# Variants of a minibinder against a bacterial RNA-binding protein

The target, a bacterial RNA-binding protein: MADAGHGLTHGPALRIDKFLWFTRLAKSRSIAQKVAEDGHIRVNGRRIERSHTPVRPGDLITFPHPGGVRVVRVIQLPGRRGPASEAQCCYEELKLGH

The starting binder: SLAAEEAELEAIIRDQVGEYNSILAKYRADPGGPDGRRYRTQLRVLKVNLRVLRMRLAAVRAAQ

Computed backbone of the complex, before any changes:
């Protein structure tokens, strides 16, 4: 669904490097920045090239991780790098079936 | 509409299959080159991304 104006689809956002760092999906912000700048992250299917690309609740992020390629849906935007339990509430991992 | 979403997903998938083939060609031209590892990781991620898009397309088709 596409919206034509600002407002509902342009609500609060967080830079993808901070999102990955705050949610513990990346071990450091510099790792998240490099992964994004190397073209390894896709948001809603589109490859991104900038670590400051905004993400919002509902977005799908596809990215490499040491255990393989992961797909997460953003549930809520963290305000800090909190404990693991807080981080896990911010996303839902998609299982692609096997 | 579901028909419009189906058409959009088909177009996105066609575009990203093309992107996959373009990156694959660059990788194969020089797999040991300075960008080889980067291209290989991009291909791995895009393959998973296409699986997600194809699952969405199947769901949209099934809903019609």
């Amino acid at each position: 669904m596409a919206d034509a104006g600002h407002g509902l689809t342009h609500g609060p956002a967080l830079r993808i490097d901070k999102f990955l760092w705050f949610t513990r999906l990346a071990k450091s912000r510099s790792i998240a920045q490099k992964v994004a700048e190397d073209g390894h992250i896709r948001v809603n299917g589109r490859r991104i090239e900038r670590s400051h690309t905004p993400v919002r609740p509902g977005d799908l992020i596809t990215f490499p991780h040491p255990g393989g390629v992961r797909v997460v849906r953003v549930i809520q935007l963290p305000g800090r790098r909190g404990p693991a339990s807080e981080a896990q509430c911010c996303y839902e991992e998609l299982k692609l079936g096997h | 509409s579901l028909a419009a979403e189906e058409a959009e997903l088909e177009a996105i998938i066609r575009d990203q299959v093309g992107e996959y083939n373009s990156i694959l060609a660059k990788y194969r031209a020089d797999p040991g080159g300075p960008d080889g590892r980067r291209y290989r990781t991009q291909l791995r991620v895009l393959k998973v991304n296409l699986r997600v898009l194809r699952m969405r397309l199947a769901a949209v088709r099934a809903a019609q």

All structures and outcomes here were predicted by computer, and none was confirmed by experiment.

## 1. R38Y/M55Y

In the starting binder, the first parent, Arg38 lay against the target's Asp38 and His40, and Met55 against its Leu96. With tyrosine at both positions, the mutant was predicted to bind worse. The rings kept the same partners, but binder Gln42 lost its hydrogen bond to the backbone of target Asp38, and some packing by binder Val48 and Asn49 disappeared. The added bulk may have shifted the second helix.

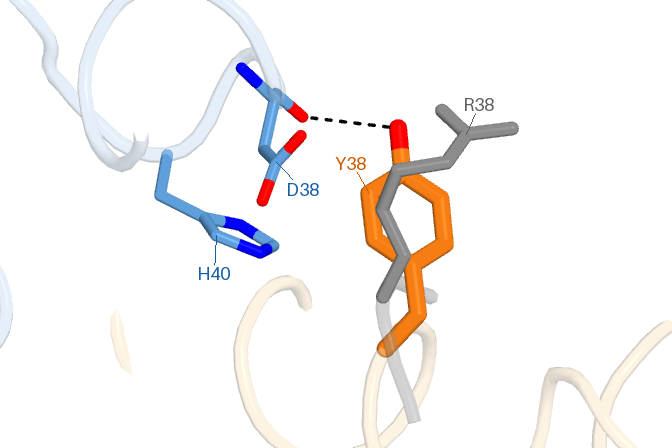
R38Y beside target Asp38 and His40, with the old side chain gray, the new one orange and target residues blue. Each close-up shows one of several predicted models, with close polar atoms joined by dashes; some don't hold up in repeat predictions, and the text doesn't count them.

## 2. N21A/V48A

Binder Asn21 had no lasting contact, whereas Val48 rested on the target's strand residues Thr62 and Val69. In the model, this mutant performed worse than the parent. Ala48 reached only Val69, and binder Val52 and Met55 came away from target Leu96. Lost packing at position 48 is the likelier cause, though N21A was not tested separately.

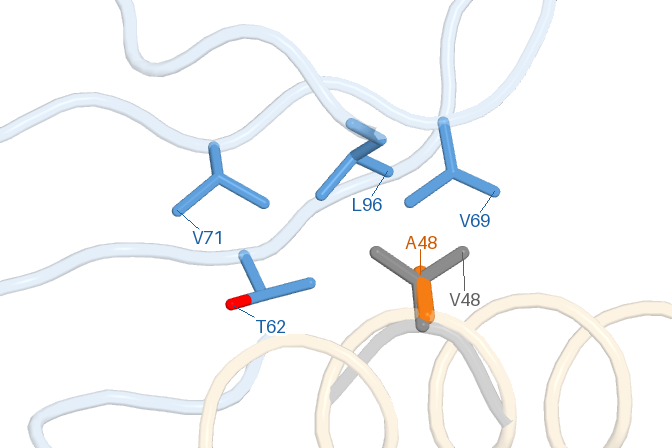
V48A with target Thr62, Val69, Val71 and Leu96.

## 3. M55V

Met55, toward the end of the binder's second helix, touched target Leu96. With valine there, the predicted hold on the target stayed about the same, and the parent was kept. Val55 made no persistent contact, which suggests that the methionine's packing contributed little.

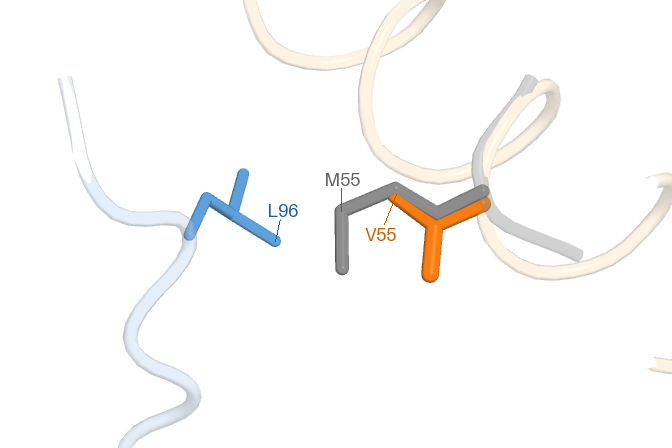
M55V near target Leu96.

## 4. I12L/N49Q

Binder Ile12 had no regular partner. Asn49 lay against target Arg42 and Gly45, hydrogen bonding to the Gly45 backbone and to Thr62. When both edits were introduced, the modelled complex was tighter, and this mutant became the parent.

Gln49 kept the packing and the Thr62 bond but gave up the backbone bond, Leu12 found no regular partner either, and binder Val48 left Thr62. These contacts do not explain the gain.

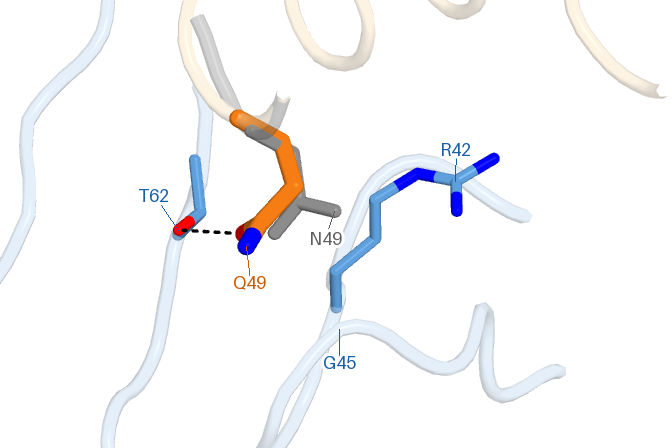
N49Q among target Arg42, Gly45 and Thr62.

## 5. V48F

Binder Val48 now leaned only on target Val69. Putting phenylalanine there left the parent the better predicted binder. The ring reached target Val71 and Leu96 as well as Val69, so wider hydrophobic contact was not enough. Possibly a large side chain kept the helix from seating well on the strands.

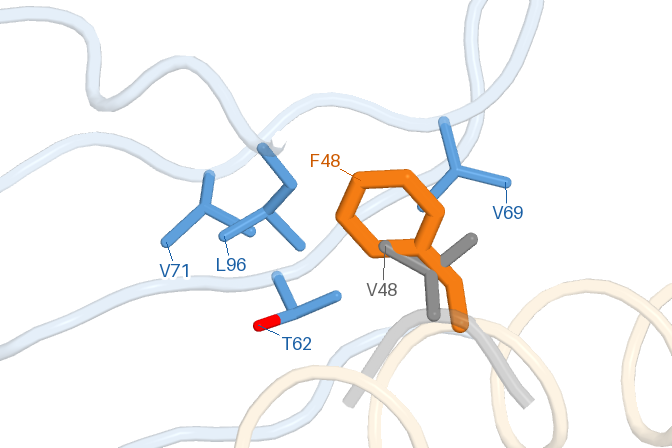
V48F with target Thr62, Val69, Val71 and Leu96.

## 6. R38T/V48K

Binder Arg38 touched target Asp38 and His40, close to the like charge of target Arg47, while Val48 touched target Val69. Computed binding after these edits was worse than the parent's. Thr38 escaped the repulsion but retained only His40, and Lys48 stretched across target Val69, Val71 and Leu96. A charge on that nonpolar patch could have been costly, as could the lost packing at position 38.

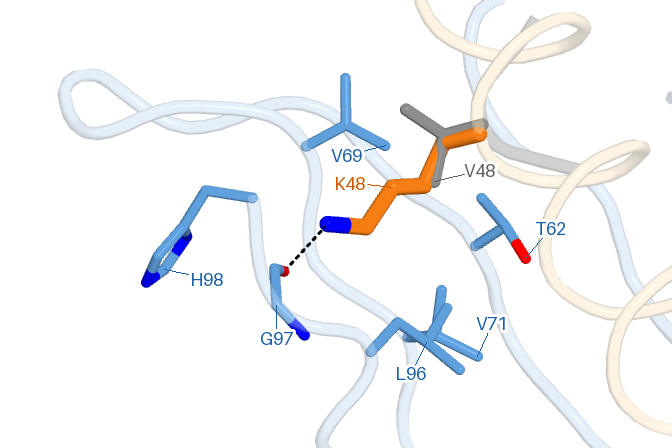
V48K with target Thr62, Val69, Val71 and Leu96 through His98.

## 7. Q16S/V48N

Gln16, on the binder's first helix, sat against target Gly45 and hydrogen bonded to its backbone; Val48 met target Val69. With both replaced, the binder was expected to bind worse. Ser16 only grazed target Arg42 and Gly45, and Asn48 contacted target Val69 and Leu96. Binder Leu12 and Asp15 picked up target Arg46, while Met55 lost Leu96. A polar amide was plausibly a poor match for the hydrophobic surroundings of position 48.

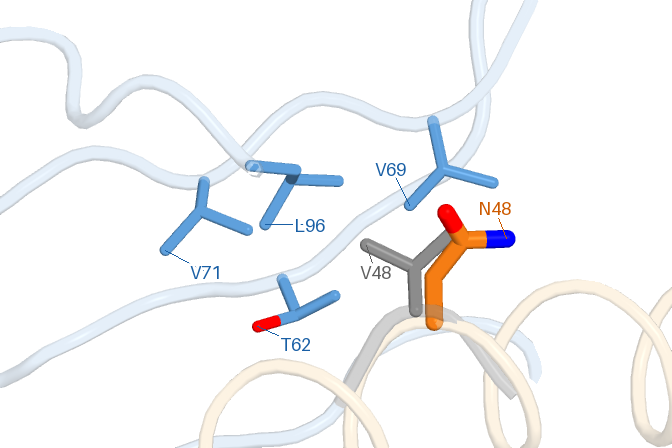
V48N with target Thr62, Val69, Val71 and Leu96.

## 8. R44E/R51K

Binder Arg44 skimmed target Gly68 and Val69, and Arg51 lay along target Leu96. The mutant was predicted to perform on par with the parent and was not carried forward. Glu44 just reached Val69, and Lys51 only brushed target Leu96, Gly97 and His98. Tolerance of a charge reversal suggests that position 44 was peripheral.

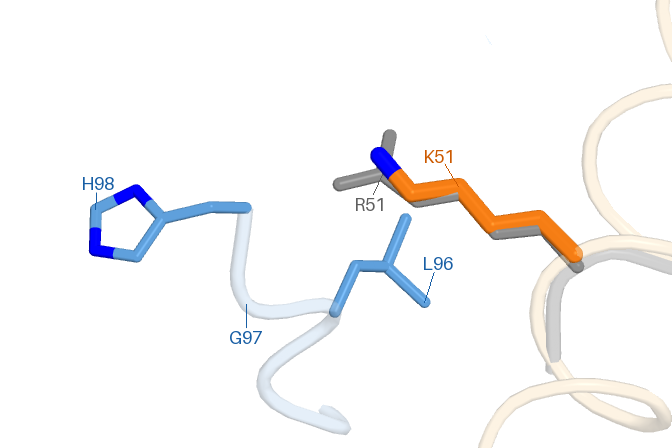
R51K beside target Leu96, Gly97 and His98.

## 9. R44Q

This edit changed only binder Arg44, with its glancing approach to target Gly68 and Val69. With glutamine present, the modelled grip held steady, and the parent stayed. Gln44 scarcely met Val69, again implying little need for a positive charge here.

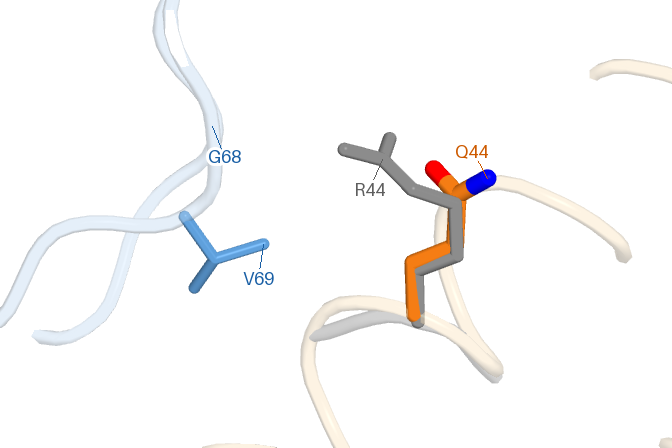
R44Q near target Gly68 and Val69.

## 10. V45I/R56V

Binder Val45 nestled among target Arg42, Thr62 and Pro64, while Arg56 just reached target Leu60. When these edits were introduced, the predicted complex was far weaker. Ile45 kept Pro64 but exchanged Arg42 and Thr62 for target His40 and Val69. Val56 had no stable contact, and binder Thr41 lost Pro64. An extra methyl group may have overfilled a snug central site, although R56V could share the blame.

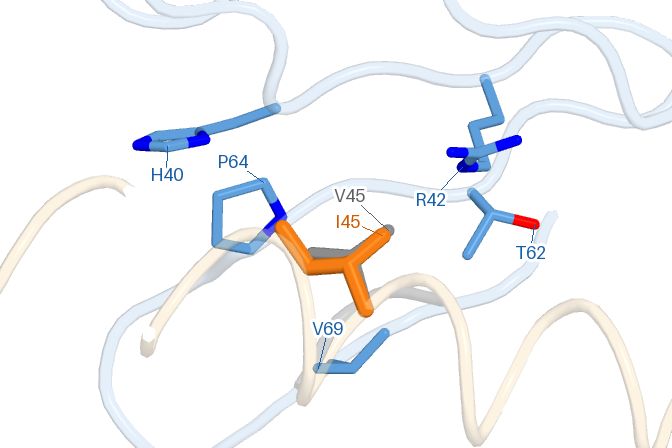
V45I among target His40, Arg42, Thr62, Pro64 and Val69.

## 11. Q16S

Binder Gln16, hydrogen bonded to the backbone of target Gly45, was now replaced on its own. The mutant outperformed the parent in predicted binding and took its place.

Ser16 made only faint contact with target Arg42 and Gly45. However, binder Leu12 settled against target Arg46, Asp15 formed a salt bridge with that arginine, and binder Arg56 met target Leu60. The shorter side chain probably let the first helix approach the target's loop. Since mutant 7 shared the same parent, its setback can be traced to V48N.

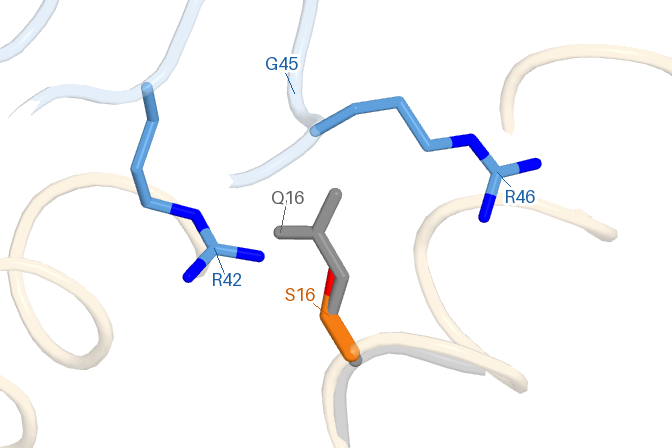
Q16S beside target Arg42, Gly45 and Arg46.

## 12. L12Y/L46R

Binder Leu12 covered target Gly45 and Arg46, and binder Leu46 touched target Arg42. Predicted binding after these edits was far worse than the parent's. Tyr12 lay on target Asn44 and Gly45, and the binder's new Arg46 remained against Arg42. Binder Gln49 lost its hydrogen bond to target Thr62, and Arg56 left target Leu60. Repulsion between arginines and crowding by the ring are both plausible causes.

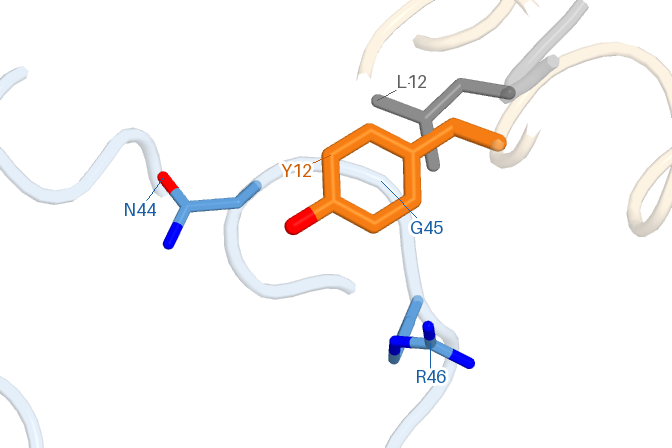
L12Y against target Asn44, Gly45 and Arg46.

## 13. E19W/R44I

Binder Glu19 formed salt bridges with target Arg42 and Arg47, and in this parent Arg44 rested on target Val69. Once edited, the binder was predicted to bind less well. Trp19 merely leaned on Arg47, and Ile44 hardly reached Val69. The binder also lost its Asp15 salt bridge and the packing of Val45 against target Arg42 and Thr62. Given the earlier tolerance at position 44, removing the acid was the likelier cause.

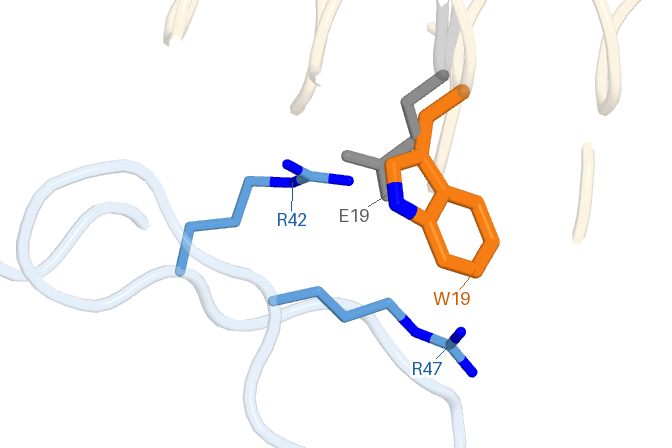
E19W facing target Arg42 and Arg47.

## 14. T41N/R51Q

Binder Thr41 touched target His40 and Pro64; Arg51 lay along target Leu96 and His98 and hydrogen bonded to the Leu96 backbone. This mutant fared worse than the parent in the prediction. Asn41 kept only His40, and Gln51 was left just brushing Leu96. Both positions shed contacts, so either could have been responsible.

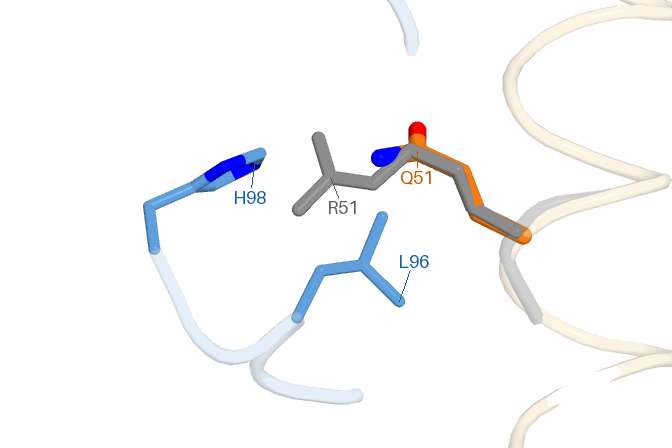
R51Q near target Leu96 and His98.

## 15. L12V/E19Q

Binder Leu12 sat on target Gly45 and Arg46, while Glu19 paired with target Arg42 and Arg47. With both edits present, the computed hold loosened. Val12 reached only Gly45, and Gln19 traded the salt bridges for a hydrogen bond to Arg42. Glutamine is nearly glutamate's size, so this fits a need for negative charge, though the shorter residue 12 may also have mattered.

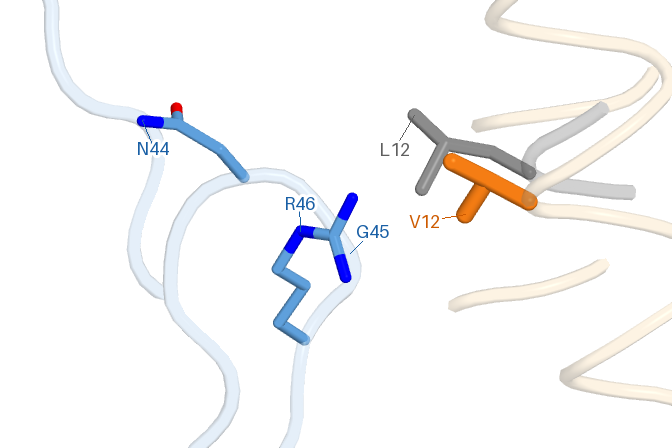
L12V beside target Asn44, Gly45 and Arg46.

## 16. L12E/Q49L

Binder Leu12 contacted target Gly45 and Arg46; Gln49 touched target Arg42 and Gly45 and hydrogen bonded to Thr62. When both were changed, the modelled complex was much weaker. Glu12 only skimmed target Asn44, Leu49 retained just Gly45, and binder Asp15 lost its salt bridge. The mutant probably suffered from having a charge where nonpolar packing had served, a hydrocarbon where a hydrogen bond had, or both.

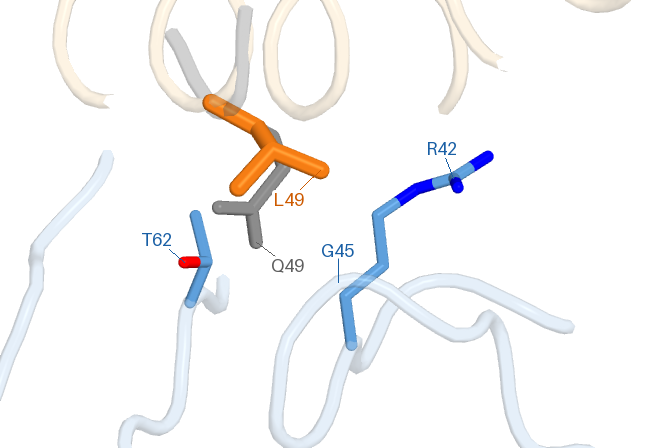
Q49L among target Arg42, Gly45 and Thr62.

## 17. L46A/Q49D

Binder Leu46 and Gln49 both flanked target Arg42, with Gln49 also touching target Gly45 and bonding to Thr62. With these edits the parent was surpassed in predicted binding, and both were carried forward.

Asp49 preserved the Thr62 hydrogen bond and added a salt bridge to Arg42, which Ala46 still touched. Binder Ser16 gained a hydrogen bond to the same arginine, and Val45 reached target Phe63. The new charge pair is an attractive explanation, perhaps with alanine making room, but neither edit was tested alone.

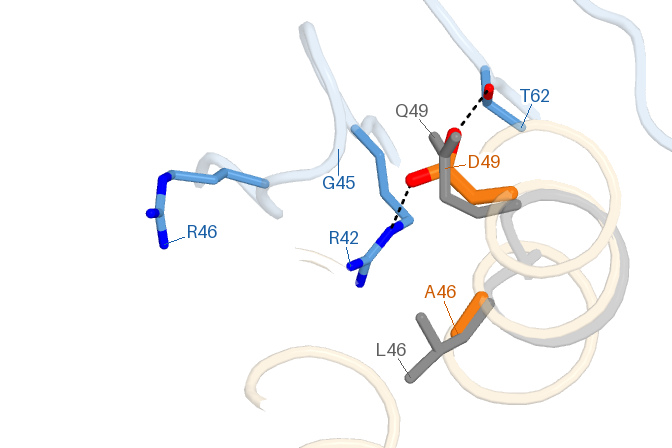
L46A/Q49D with target Arg42, Gly45, Arg46 and Thr62.

## 18. L53Q

Binder Leu53 lay against target Gly45. Expected binding after this edit was on par with that of the parent, which was retained. Gln53 made the same contact, so this spot apparently did not require a hydrophobic side chain.

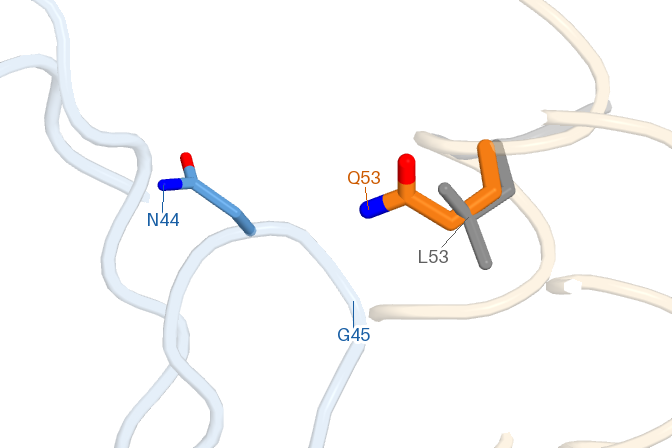
L53Q near target Asn44 and Gly45.

## 19. M55I

Binder Met55 still rested on target Leu96. With isoleucine instead, the mutant was predicted to bind about equally well, and the edit was not kept. Ile55 made only marginal contact with Leu96, suggesting, as valine had, that little depended on this packing.

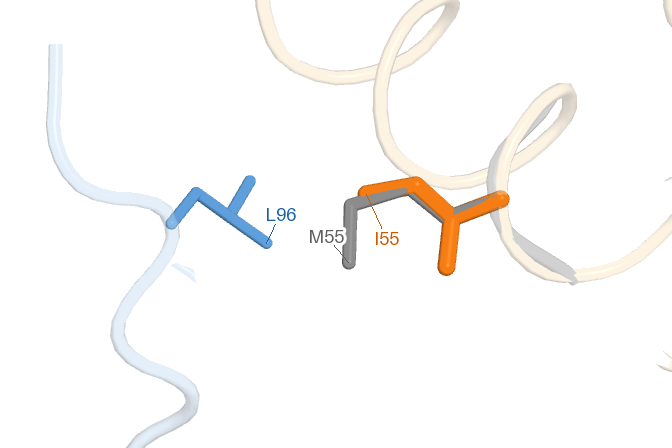
M55I near target Leu96.

## What the target wants from a binder

The best design was mutant 17, carrying I12L/Q16S/L46A/N49D relative to the start. It was predicted to bind far better than the starting binder, with a confidently modelled interface.

Its sequence: SLAAEEAELEALIRDSVGEYNSILAKYRADPGGPDGRRYRTQLRVAKVDLRVLRMRLAAVRAAQ

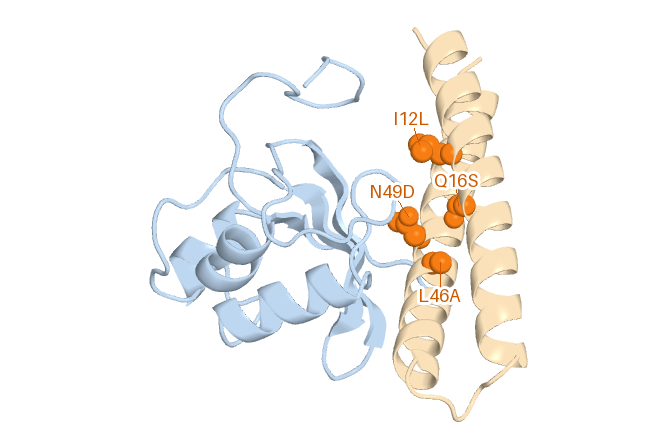
The final complex, with the target pale blue, the binder pale orange and side chains that differ from the start as orange spheres.

The predictions favored acidic side chains facing the target's arginine-rich loop: binder Asp49 with target Arg42, Glu19 with Arg42 and Arg47, and Asp15 with Arg46. Every improved design also kept a hydrogen bond from binder position 49 to target Thr62. Around these pairs, the preferred binder had a small serine at 16, alanine at 46, and leucine at 12 covering target Gly45 and Arg46.

Over the target's strands, the predictions favored compact hydrophobic residues, with valine at binder positions 45 and 48. On either side, binder Thr41 met target His40 and Pro64, and Arg51 held target Leu96. Binder positions 44, 53 and 55 were more forgiving.

The clearest things to avoid were an aromatic ring or a polar amide at binder position 48. Paired edits also argued, less directly, against enlarging Val45, removing the charge of Glu19, replacing Leu12, making position 49 nonpolar or setting an arginine beside target Arg42.